# Antibody replacements at a methyltransferase interface

Target, a methyltransferase: MKLNVGCGNHRTDGWTNMDIERNDEVKPDIQGDLMDLPDEIQGVTHVYLGHVLEHLALGTIAPALSKLWERCVPGVEIAVVGPDCDRARALDRAGRLYGIKLQDVVHGAGRWANDVHLWECTPGRLERVLRRSGVQDVRHVSIASAELSAWPVTSRVDWQCAMIASLEAKP

Starting antibody Fv, numbered sequentially along each chain: VH: QVQLVESGGGLIQPGGSLRLSCAASGFTVSNYMMSWVRQAPGKGLEWVSVINAFGDTDYADSVKGRFTISRDNSKNTLYLQMNSLRAEDTAVYYCARFMYPYYAMAYWGQGTLVTVSS VL: QSALTQPPSASGSPGQSVTISCTGTSSDVGGLIFVSWYQQHPGKAPKLMIYENSFRPSGVPDRFSGSKSGNTASLTVSGLQAEDEADYYCSSLASKPNTWVFGGGTKLTVL

Backbone model:
């Protein structure tokens, strides 16, 4: 199972698309909450988390991810994309944060009621969250990296960061 | 089904005021980002204003200080208050709702015509 | 006067492919993030055809495809049909002076 967490209105072919919403607009393969995973999430070989973790309370993320890893096979591949608030601030200071307001990157754009960021996502903080969840092999990659072409990344912008990781199962 | 129905358009003299309404069904207006987009006769689309789910607003420079976007959750309705109207404001005005969770306007009303003429 | 430049017209015969370009100026290069494409038939509201540069909403035929390279986005309509005759607008998120911008539009004629 290749799991696309928080797929939204875009289902990626070849992936099991999960979202907390199911309605006439949002039609995931599985309606599910990362905080309370459906039992059918099992044998996971790939996990994609695109703009999901910044919407969750920071202290709840590592425990939730640890439970997700229990559903995964040894050597599961993981990709995470989120805002890069350090990069966004640098772009804004340079007058080069195009097409978005700094406050929207840091706090959420309000595209829907829960489009709020509960913590300031940065590469360092995102890496620490992943490691706290039990992932040891974590790499920060450029959002422009060709490595991301195998993942259900929808858009790539200068103020995003990406992590690629793998996890060997514990004995 | 998501449905948007604009109303309140009509003929108004320069300097006048008009309030457009956009009645929504199939969703709650305060849960989504919504926009007004206008189209002058025979011309292209022009973005006018946006309100996000938090209530933050923004405006095209051509309407700043004259137009106000708002909503009333009890009536599930989006509004555009237009003051100090000018001939160049003559257009069909569409309301639109953005697609969850993206920056694309997926749902549109039929439009309402505003004519500003002496 | 639009920050996004489209050709004013395009044409093709039934069954052919047509590509419509949308180019940002150098001052709005970052304004070509989250490109969307809209189709508009005469007297009708716009319809979303492409979002996030290249994805189709449910119900949009796969003969419509979007792409982006540098400052240029493209909409390709393959297997052209009579019903594809319409105006087409690109749109992008922008930070200066407006939050969103539309291209000037392209009138697609099916010969």
């Amino acid at each position: 199972m290749k799991l696309n967490v928080g797929c939204g209105n875009h289902r990626t072919d070849g992936w099991t698309n999960m979202d907390i919403e199911r309605n006439d607009e949002v039609k995931p393969d599985i309606q599910g909450d990362l905080m309370d995973l459906p039992d059918e999430i099992q044998g996971v070989t790939h996990v994609y988390l695109g703009h999901v973790l910044e919407h969750l309370a920071l202290g709840t993320i590592a425990p939730a991810l640890s439970k997700l890893w229990e559903r995964c096979v040894p050597g599961v591949e993981i990709a995470v994309v989120g805002p890069d608030c350090d990069r966004a601030r640098a772009l804004d200071r340079a007058g080069r944060l195009y097409g978005i307001k700094l406050q929207d990157v840091v706090h959420g754009a309000g595209r829907w009621a829960n489009d709020v960021h509960l913590w300031e996502c940065t590469p360092g903080r995102l890496e620490r969250v992943l490691r706290r969840s039990g992932v040891q092999d974590v790499r920060h990659v450029s959002i422009a990296s060709a490595e991301l072409s195998a993942w259900p990344v929808t858009s790539r912008v200068d103020w995003q960061c990406a992590m690629i990781a793998s996890l060997e199962a514990k004995p | 089904q998501v449905q948007l129905v604009e109303s309140g358009g009509g003929l108004i003299q320069p300097g006048g005021s008009l309030r457009l309404s956009c009645a929504a069904s199939g969703f709650t207006v305060s849960n989504y980002m919504m926009s007004w987009v206008r189209q002058a006769p025979g011309k292209g689309l022009e973005w006018v204003s946006v309100i996000n789910a938090f209530g933050d607003t923004d405006y095209a420079d051509s309407v700043k200080g004259r137009f106000t976007i708002s909503r009333d959750n009890s009536k599930n309705t989006l509004y555009l208050q237009m003051n100090s109207l000018r001939a160049e404001d003559t257009a069909v005005y569409y309301c639109a709702r953005f697609m969850y969770p993206y920056y694309a306007m997926a749902y549109w009303g039929q439009g309402t015509l505003v004519t500003v003429s002496s | 006067q639009s920050a996004l430049t489209q050709p004013p017209s395009a044409s093709g015969s039934p069954g052919q492919s047509v590509t419509i370009s949308c180019t940002g100026t150098s001052s709005d290069v970052g304004g070509l993030i989250f490109v969307s494409w809209y189709q508009q038939h005469p007297g009708k509201a716009p319809k979303l055809m492409i979002y996030e540069n290249s994805f189709r909403p449910s119900g949009v035929p796969d003969r419509f495809s979007g792409s982006k390279s540098g400052n240029t986005a493209s909409l390709t309509v393959s297997g052209l049909q009579a019903e594809d005759e319409a105006d087409y607008y690109c749109s992008s998120l922008a930070s200066k002076p407006n939050t969103w911008v539309f291209g000037g539009g392209t009138k697609l004629t099916v010969l």

All structures and outcomes here are computed predictions rather than experimental measurements.

## Heavy-chain Asn31Gly/Arg97Ile, light-chain Tyr51Pro/Ser95Asn

Modeling suggests that, with heavy-chain Asn31Gly/Arg97Ile and light-chain Tyr51Pro/Ser95Asn, the binder loses much affinity. The original residues contact target Ala113, Glu25, His10 and Tyr98, respectively. Isoleucine cannot reproduce arginine's salt bridge, nor proline tyrosine's hydrogen bond, but no reliable pose emerges to apportion blame. The starting design stays.

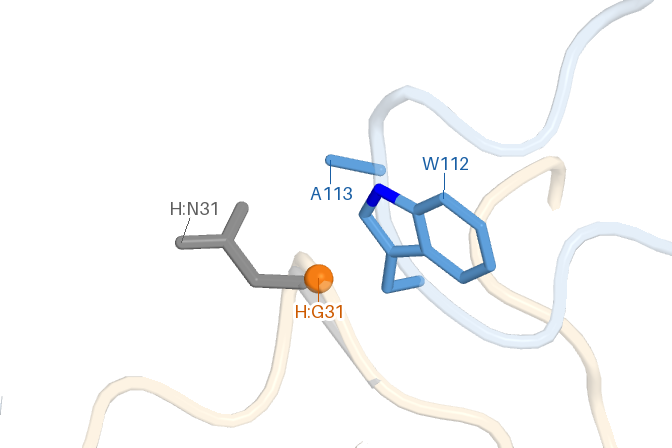
Heavy-chain Asn31Gly, overlaid on the earlier pose near target Trp112 and Ala113, with the old side chain gray, the new orange and target residues blue. Each close-up shows one of several predicted models, with close polar atoms joined by dashes; a bond that most other predictions lack is treated as absent in the text.

## Heavy-chain Asn52Asp

When heavy-chain Asn52Asp is introduced, predicted binding declines sharply, and the candidate is dropped. This CDR-H2 asparagine hydrogen-bonds to the backbone of target Ala109 and rests against Gly110. Aspartate's placement is uncertain, but trading a neutral hydrogen-bond donor for a charge may be costly so close to the backbone.

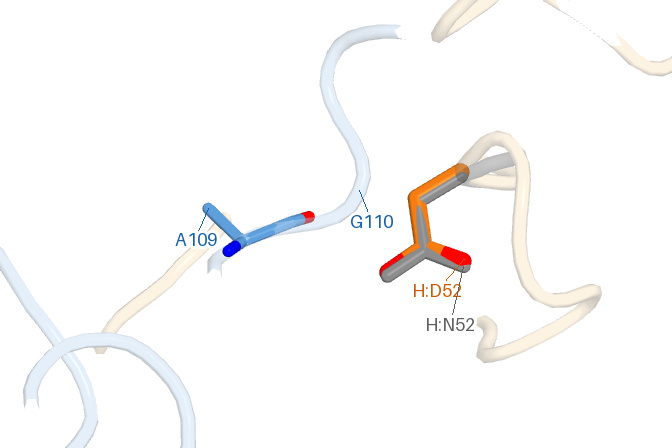
Heavy-chain Asn52Asp, overlaid on the earlier pose near target Ala109 and Gly110.

## Light-chain Leu93Thr

What is modeled here is light-chain Leu93Thr, and it appears to impair binding. The CDR-L3 leucine lies against target Gly99, which shorter, more polar threonine may cover less well, although its pose is unresolved. Leucine stays.

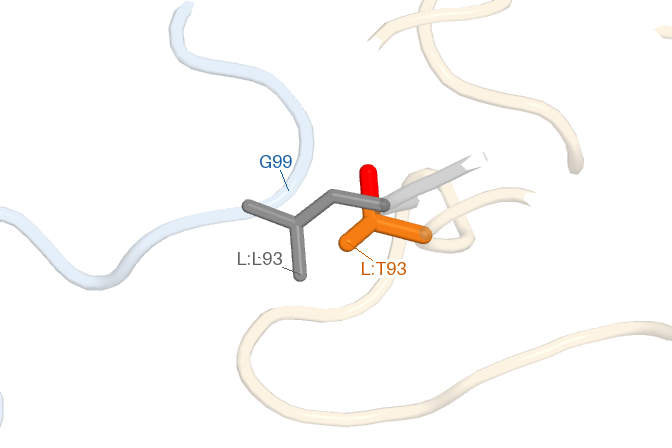
Light-chain Leu93Thr beside target Gly99.

## Heavy-chain Tyr102His

The sequence containing heavy-chain Tyr102His is predicted to bind more loosely and is discarded. The CDR-H3 tyrosine contacts target Asn9 and His10. Histidine cannot be placed reliably, but its smaller, more polar ring may fit them less well.

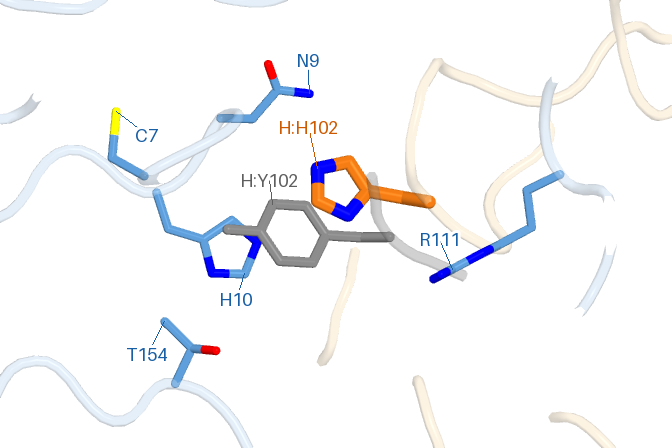
Heavy-chain Tyr102His near target Asn9 and His10.

## Heavy-chain Asn52Tyr/Phe54Thr/Tyr100Ser/Tyr107Asn

Compared with the starting design, the binder carrying heavy-chain Asn52Tyr/Phe54Thr/Tyr100Ser/Tyr107Asn shows a large predicted loss of affinity and is dropped. Besides altering Asn52, it removes rings that contact the target's Gly108–Val116 loop (Phe54), Gly8, Val26 and Trp112 (Tyr100), and Glu25 (Tyr107). Lost packing is plausible, though no dependable pose confirms it.

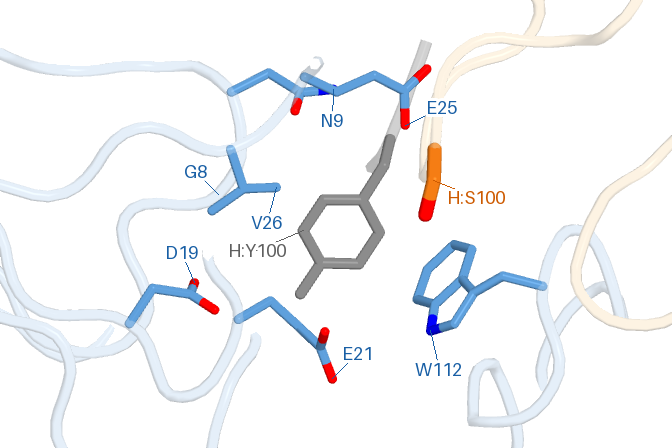
Heavy-chain Tyr100Ser near target Gly8, Val26 and Trp112.

## Light-chain Ser26Val

The light-chain Ser26Val variant is predicted to bind better and becomes the best design so far. The CDR-L1 serine makes no lasting target contact, whereas valine meets target Tyr98. A nonpolar side chain against this aromatic ring likely explains the gain.

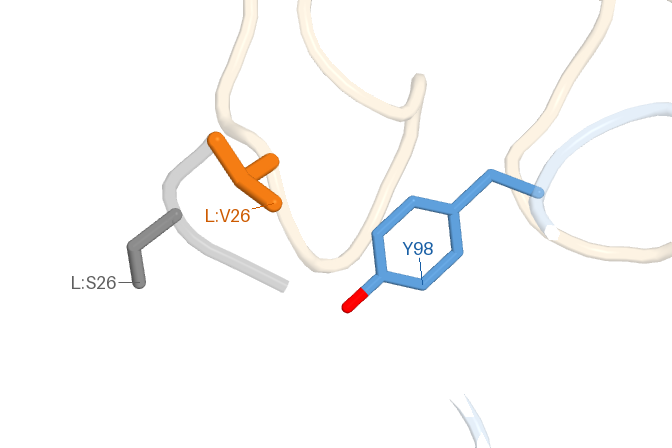
Light-chain Ser26Val beside target Tyr98.

## Heavy-chain Phe54Gly/Met99Phe, light-chain Ile33Leu/Ser95Gly

Modeling suggests that, with heavy-chain Phe54Gly/Met99Phe and light-chain Ile33Leu/Ser95Gly, the binder loses much affinity. Beforehand, Phe54 covers target Gly108–Gly110 and Val116, Met99 touches target Asn9, and both light-chain residues meet target Tyr98. The glycines remove packing surface and may loosen their loops, but the new pose is uncertain. None is kept.

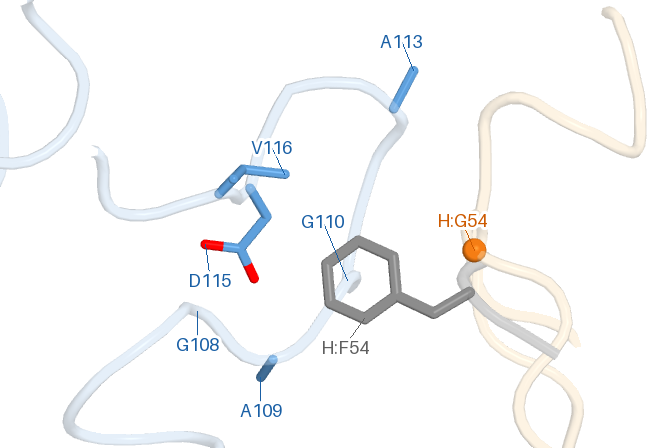
Heavy-chain Phe54Gly near target Gly108–Gly110 and Val116.

## Heavy-chain Met33Gln/Tyr100Met/Pro101Asn/Ala106Leu

When heavy-chain Met33Gln/Tyr100Met/Pro101Asn/Ala106Leu is introduced into the best design so far, predicted binding improves, and all four replacements are carried forward. Gln33 preserves the contacts with target Arg111. Flexible Met100 still packs against target Val26 and Trp112, while its backbone hydrogen bond shifts from Asn9 to Glu25.

Asn101 offers an amide that proline lacks and hydrogen-bonds to target Trp112. Leu106 reaches target Glu25, which alanine did not, and heavy-chain Arg97 and Tyr107 now engage target Asp24. Any of these changes may contribute.

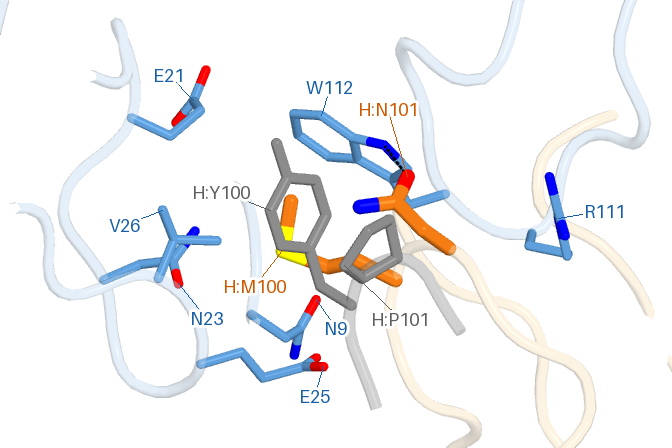
Heavy-chain Tyr100Met/Pro101Asn near target Glu25, Val26, Arg111 and Trp112.

## Heavy-chain Phe54Leu/Asp58Asn/Tyr102Phe/Leu106Val

What is modeled next is heavy-chain Phe54Leu/Asp58Asn/Tyr102Phe/Leu106Val, and it appears to impair binding. Leu54 retains only target Gly110, Asn58 loses a marginal contact with target Lys101, and Val106 scarcely reaches target Glu25. Phe102 still meets target Asn9. The interface seems thinner overall, and the candidate is set aside.

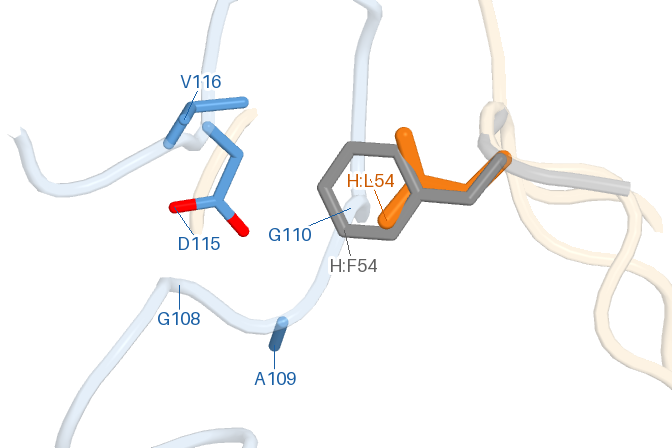
Heavy-chain Phe54Leu near target Gly110 and Val116.

## Light-chain Gly31Asp/Ile33Leu

The sequence containing light-chain Gly31Asp/Ile33Leu is predicted to bind more tightly and becomes the best design so far. Ile33 only grazes target Tyr98, whereas leucine settles against target Val157, a natural hydrophobic partner. Asp31 puts negative charge near target Asp158, where glycine made no steady contact. That ought to repel, so the contacts do not fully explain the gain.

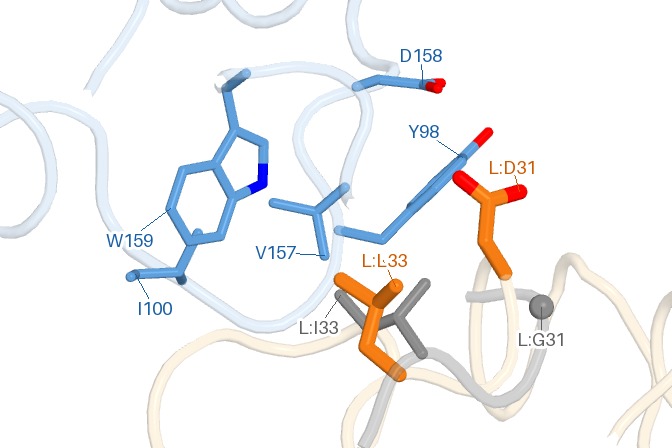
Light-chain Gly31Asp/Ile33Leu near target Tyr98, Val157 and Asp158.

## Heavy-chain Asn31Gly/Met99Phe

Compared with the best design so far, the binder carrying heavy-chain Asn31Gly/Met99Phe shows a large predicted loss of affinity and is dropped. Gly31 keeps the backbone hydrogen bond to target Ala113 but loses the packing. Phe99 touches target Glu25 as well as Asn9. Such modest changes hardly explain the drop, though a flexible glycine or rigid ring could disturb the loops.

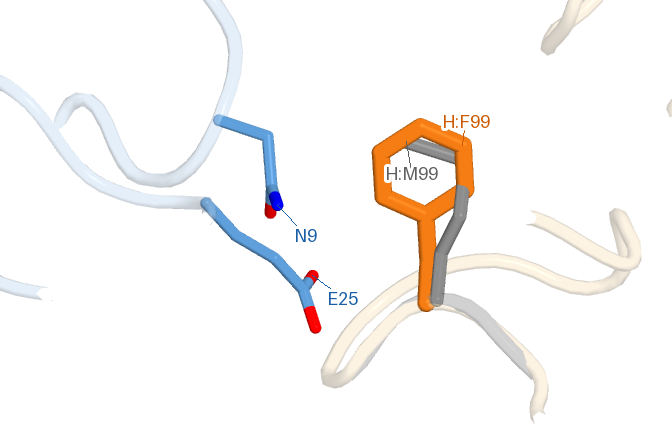
Heavy-chain Met99Phe beside target Asn9 and Glu25.

## Heavy-chain Met100Val, light-chain Phe55His

The variant with heavy-chain Met100Val and light-chain Phe55His is predicted to bind worse and is not kept. Shorter valine no longer reaches target Val26, and heavy-chain Asn101 loses a hydrogen bond to target Asn9. These losses may outweigh new hydrogen bonds from the Val100 backbone to target Asn9 and from His55 to the target Thr154 backbone.

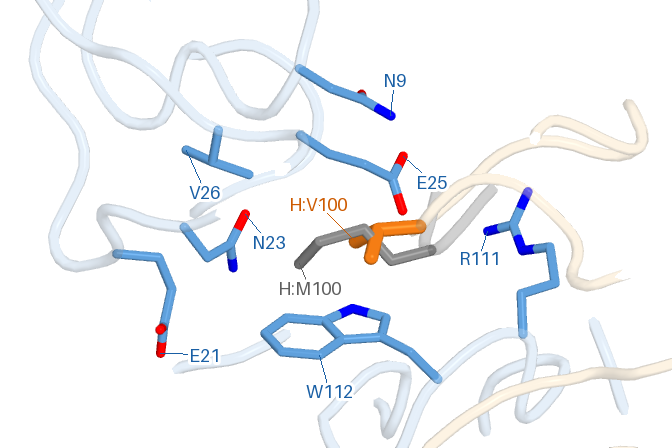
Heavy-chain Met100Val near target Asn9, Val26 and Trp112.

## Heavy-chain Asn52Gly/Asn101Asp, light-chain Phe34Val/Leu93Tyr

Modeling suggests that, with heavy-chain Asn52Gly/Asn101Asp and light-chain Phe34Val/Leu93Tyr, the binder loses much affinity. Gly52 gives up the hydrogen bond to target Ala109, and Asp101 loses one to target Asn9 while bringing like charge near target Asp115. Val34 largely surrenders phenylalanine's packing against target Val157 and Trp159. Tyr93 extends to target Ile100 and Lys101, apparently without compensating. The candidate is discarded.

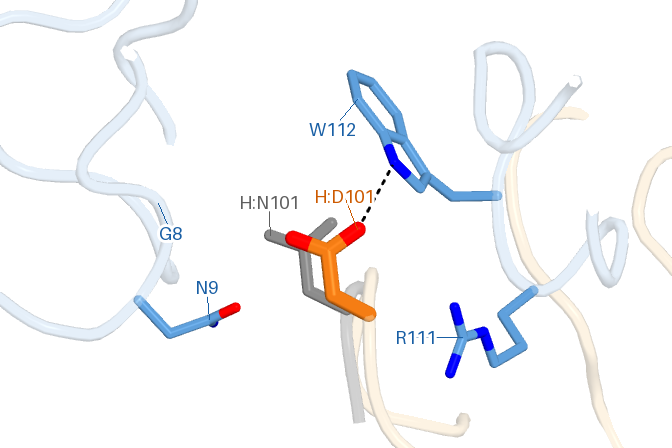
Heavy-chain Asn101Asp near target Asn9, Arg111 and Trp112.

## Light-chain Leu33Asn/Tyr51Ser

When light-chain Leu33Asn/Tyr51Ser is introduced, predicted binding declines steeply, so neither replacement stays. Polar asparagine seems a poor substitute for leucine against target Val157. Framework Tyr51 only brushes target Asn9 and His10, but may support neighboring loops. With no trustworthy pose, both explanations are tentative.

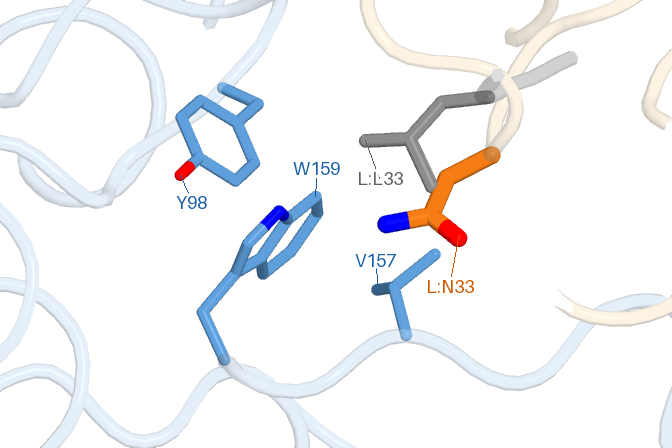
Light-chain Leu33Asn near target Val157 and Trp159.

## Heavy-chain Asn31Tyr/Tyr32Asn/Asp58Gln, light-chain Lys96His

What is modeled here is heavy-chain Asn31Tyr/Tyr32Asn/Asp58Gln with light-chain Lys96His, and it appears to impair binding severely. Beforehand, Asn31 and Tyr32 contact target Ala113 and Trp112, Asp58 forms a salt bridge with target Lys101, and Lys96 skims target Gly99. Losing the ring or the charge pair could matter, but the new pose is unclear. None is adopted.

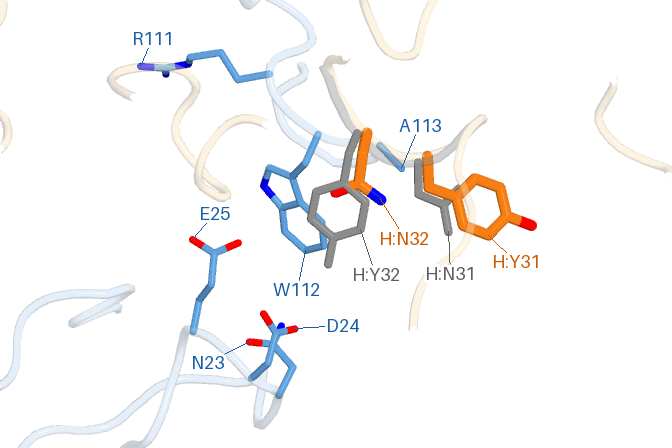
Heavy-chain Asn31Tyr/Tyr32Asn, overlaid on the earlier pose near target Trp112 and Ala113.

## Heavy-chain Phe54Asp, light-chain Val26Ile

The sequence containing heavy-chain Phe54Asp and light-chain Val26Ile is predicted to bind about as tightly as the best design so far, which stays. Ile26 preserves the contact with target Tyr98. Asp54 loses most of phenylalanine's packing but makes a backbone hydrogen bond with target Gly110. Heavy-chain Asn52 leaves target Ala109 and Gly110 for Arg111, which also gains hydrogen bonds to heavy-chain Gln33 and Ala53. This rearrangement may offset the losses.

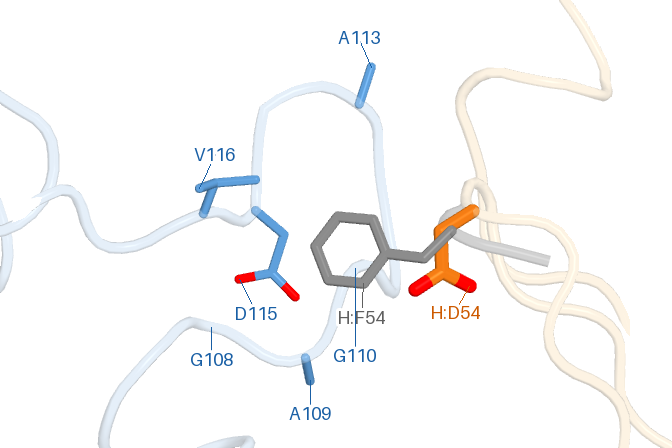
Heavy-chain Phe54Asp near target Gly108–Gly110 and Val116.

## Heavy-chain Arg97Ile/Leu106Met, light-chain Asp31Ser/Glu52Ser

Compared with the best design so far, the binder carrying heavy-chain Arg97Ile/Leu106Met and light-chain Asp31Ser/Glu52Ser shows a large predicted loss of affinity and is dropped. Ile97 cannot form arginine's salt bridges with target Asp24 and Glu25, the latter also touched by Leu106. Ser31 removes a charge near target Asp158, while Ser52 may be too short for glutamate's hydrogen bond to target Ser155. No reliable pose separates these effects.

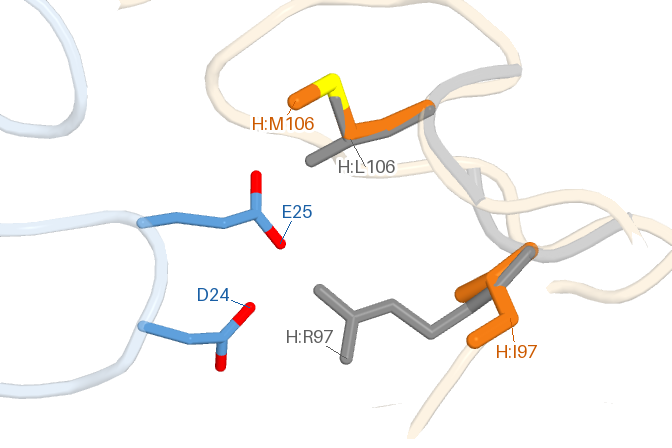
Heavy-chain Arg97Ile/Leu106Met, overlaid on the earlier pose near target Asp24 and Glu25.

## The final design and what the target favors

The best design overall carries heavy-chain Met33Gln/Tyr100Met/Pro101Asn/Ala106Leu and light-chain Ser26Val/Gly31Asp/Ile33Leu. It is predicted to bind far better than the start, with moderate confidence in the modeled interface.

Final sequence: VH: QVQLVESGGGLIQPGGSLRLSCAASGFTVSNYQMSWVRQAPGKGLEWVSVINAFGDTDYADSVKGRFTISRDNSKNTLYLQMNSLRAEDTAVYYCARFMMNYYAMLYWGQGTLVTVSS VL: QSALTQPPSASGSPGQSVTISCTGTVSDVGDLLFVSWYQQHPGKAPKLMIYENSFRPSGVPDRFSGSKSGNTASLTVSGLQAEDEADYYCSSLASKPNTWVFGGGTKLTVL

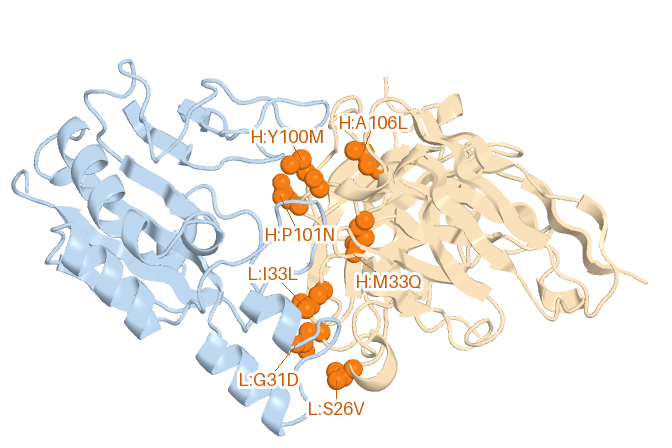
The final complex, with the target pale blue, the binder pale orange and replaced side chains as orange spheres.

Single replacements give the clearest guidance. The predictions favor nonpolar valine over serine at light-chain 26 against target Tyr98, and leucine over threonine at light-chain 93 against Gly99. In the heavy chain, they favor asparagine over aspartate at 52 beside target Ala109 and Gly110, and tyrosine over histidine at 102 beside Asn9.

Combined replacements suggest more tentative preferences. Heavy-chain 100 suits a long nonpolar side chain spanning target Val26 and Trp112, and 101 a neutral amide for hydrogen bonding. Heavy-chain Arg97 and Asp58 complement the charges of target Asp24/Glu25 and Lys101, while heavy-chain Leu106 reaches Glu25. Light-chain Leu33 and Phe34 cover the hydrophobic patch at target Val157 and Trp159. Heavy-chain Phe54 packs broadly but appears replaceable in at least one setting.

The predictions generally discourage glycine at contact positions, negative charge at heavy-chain 52 or 101, loss of the salt bridges, and shorter side chains at the hydrophobic contacts.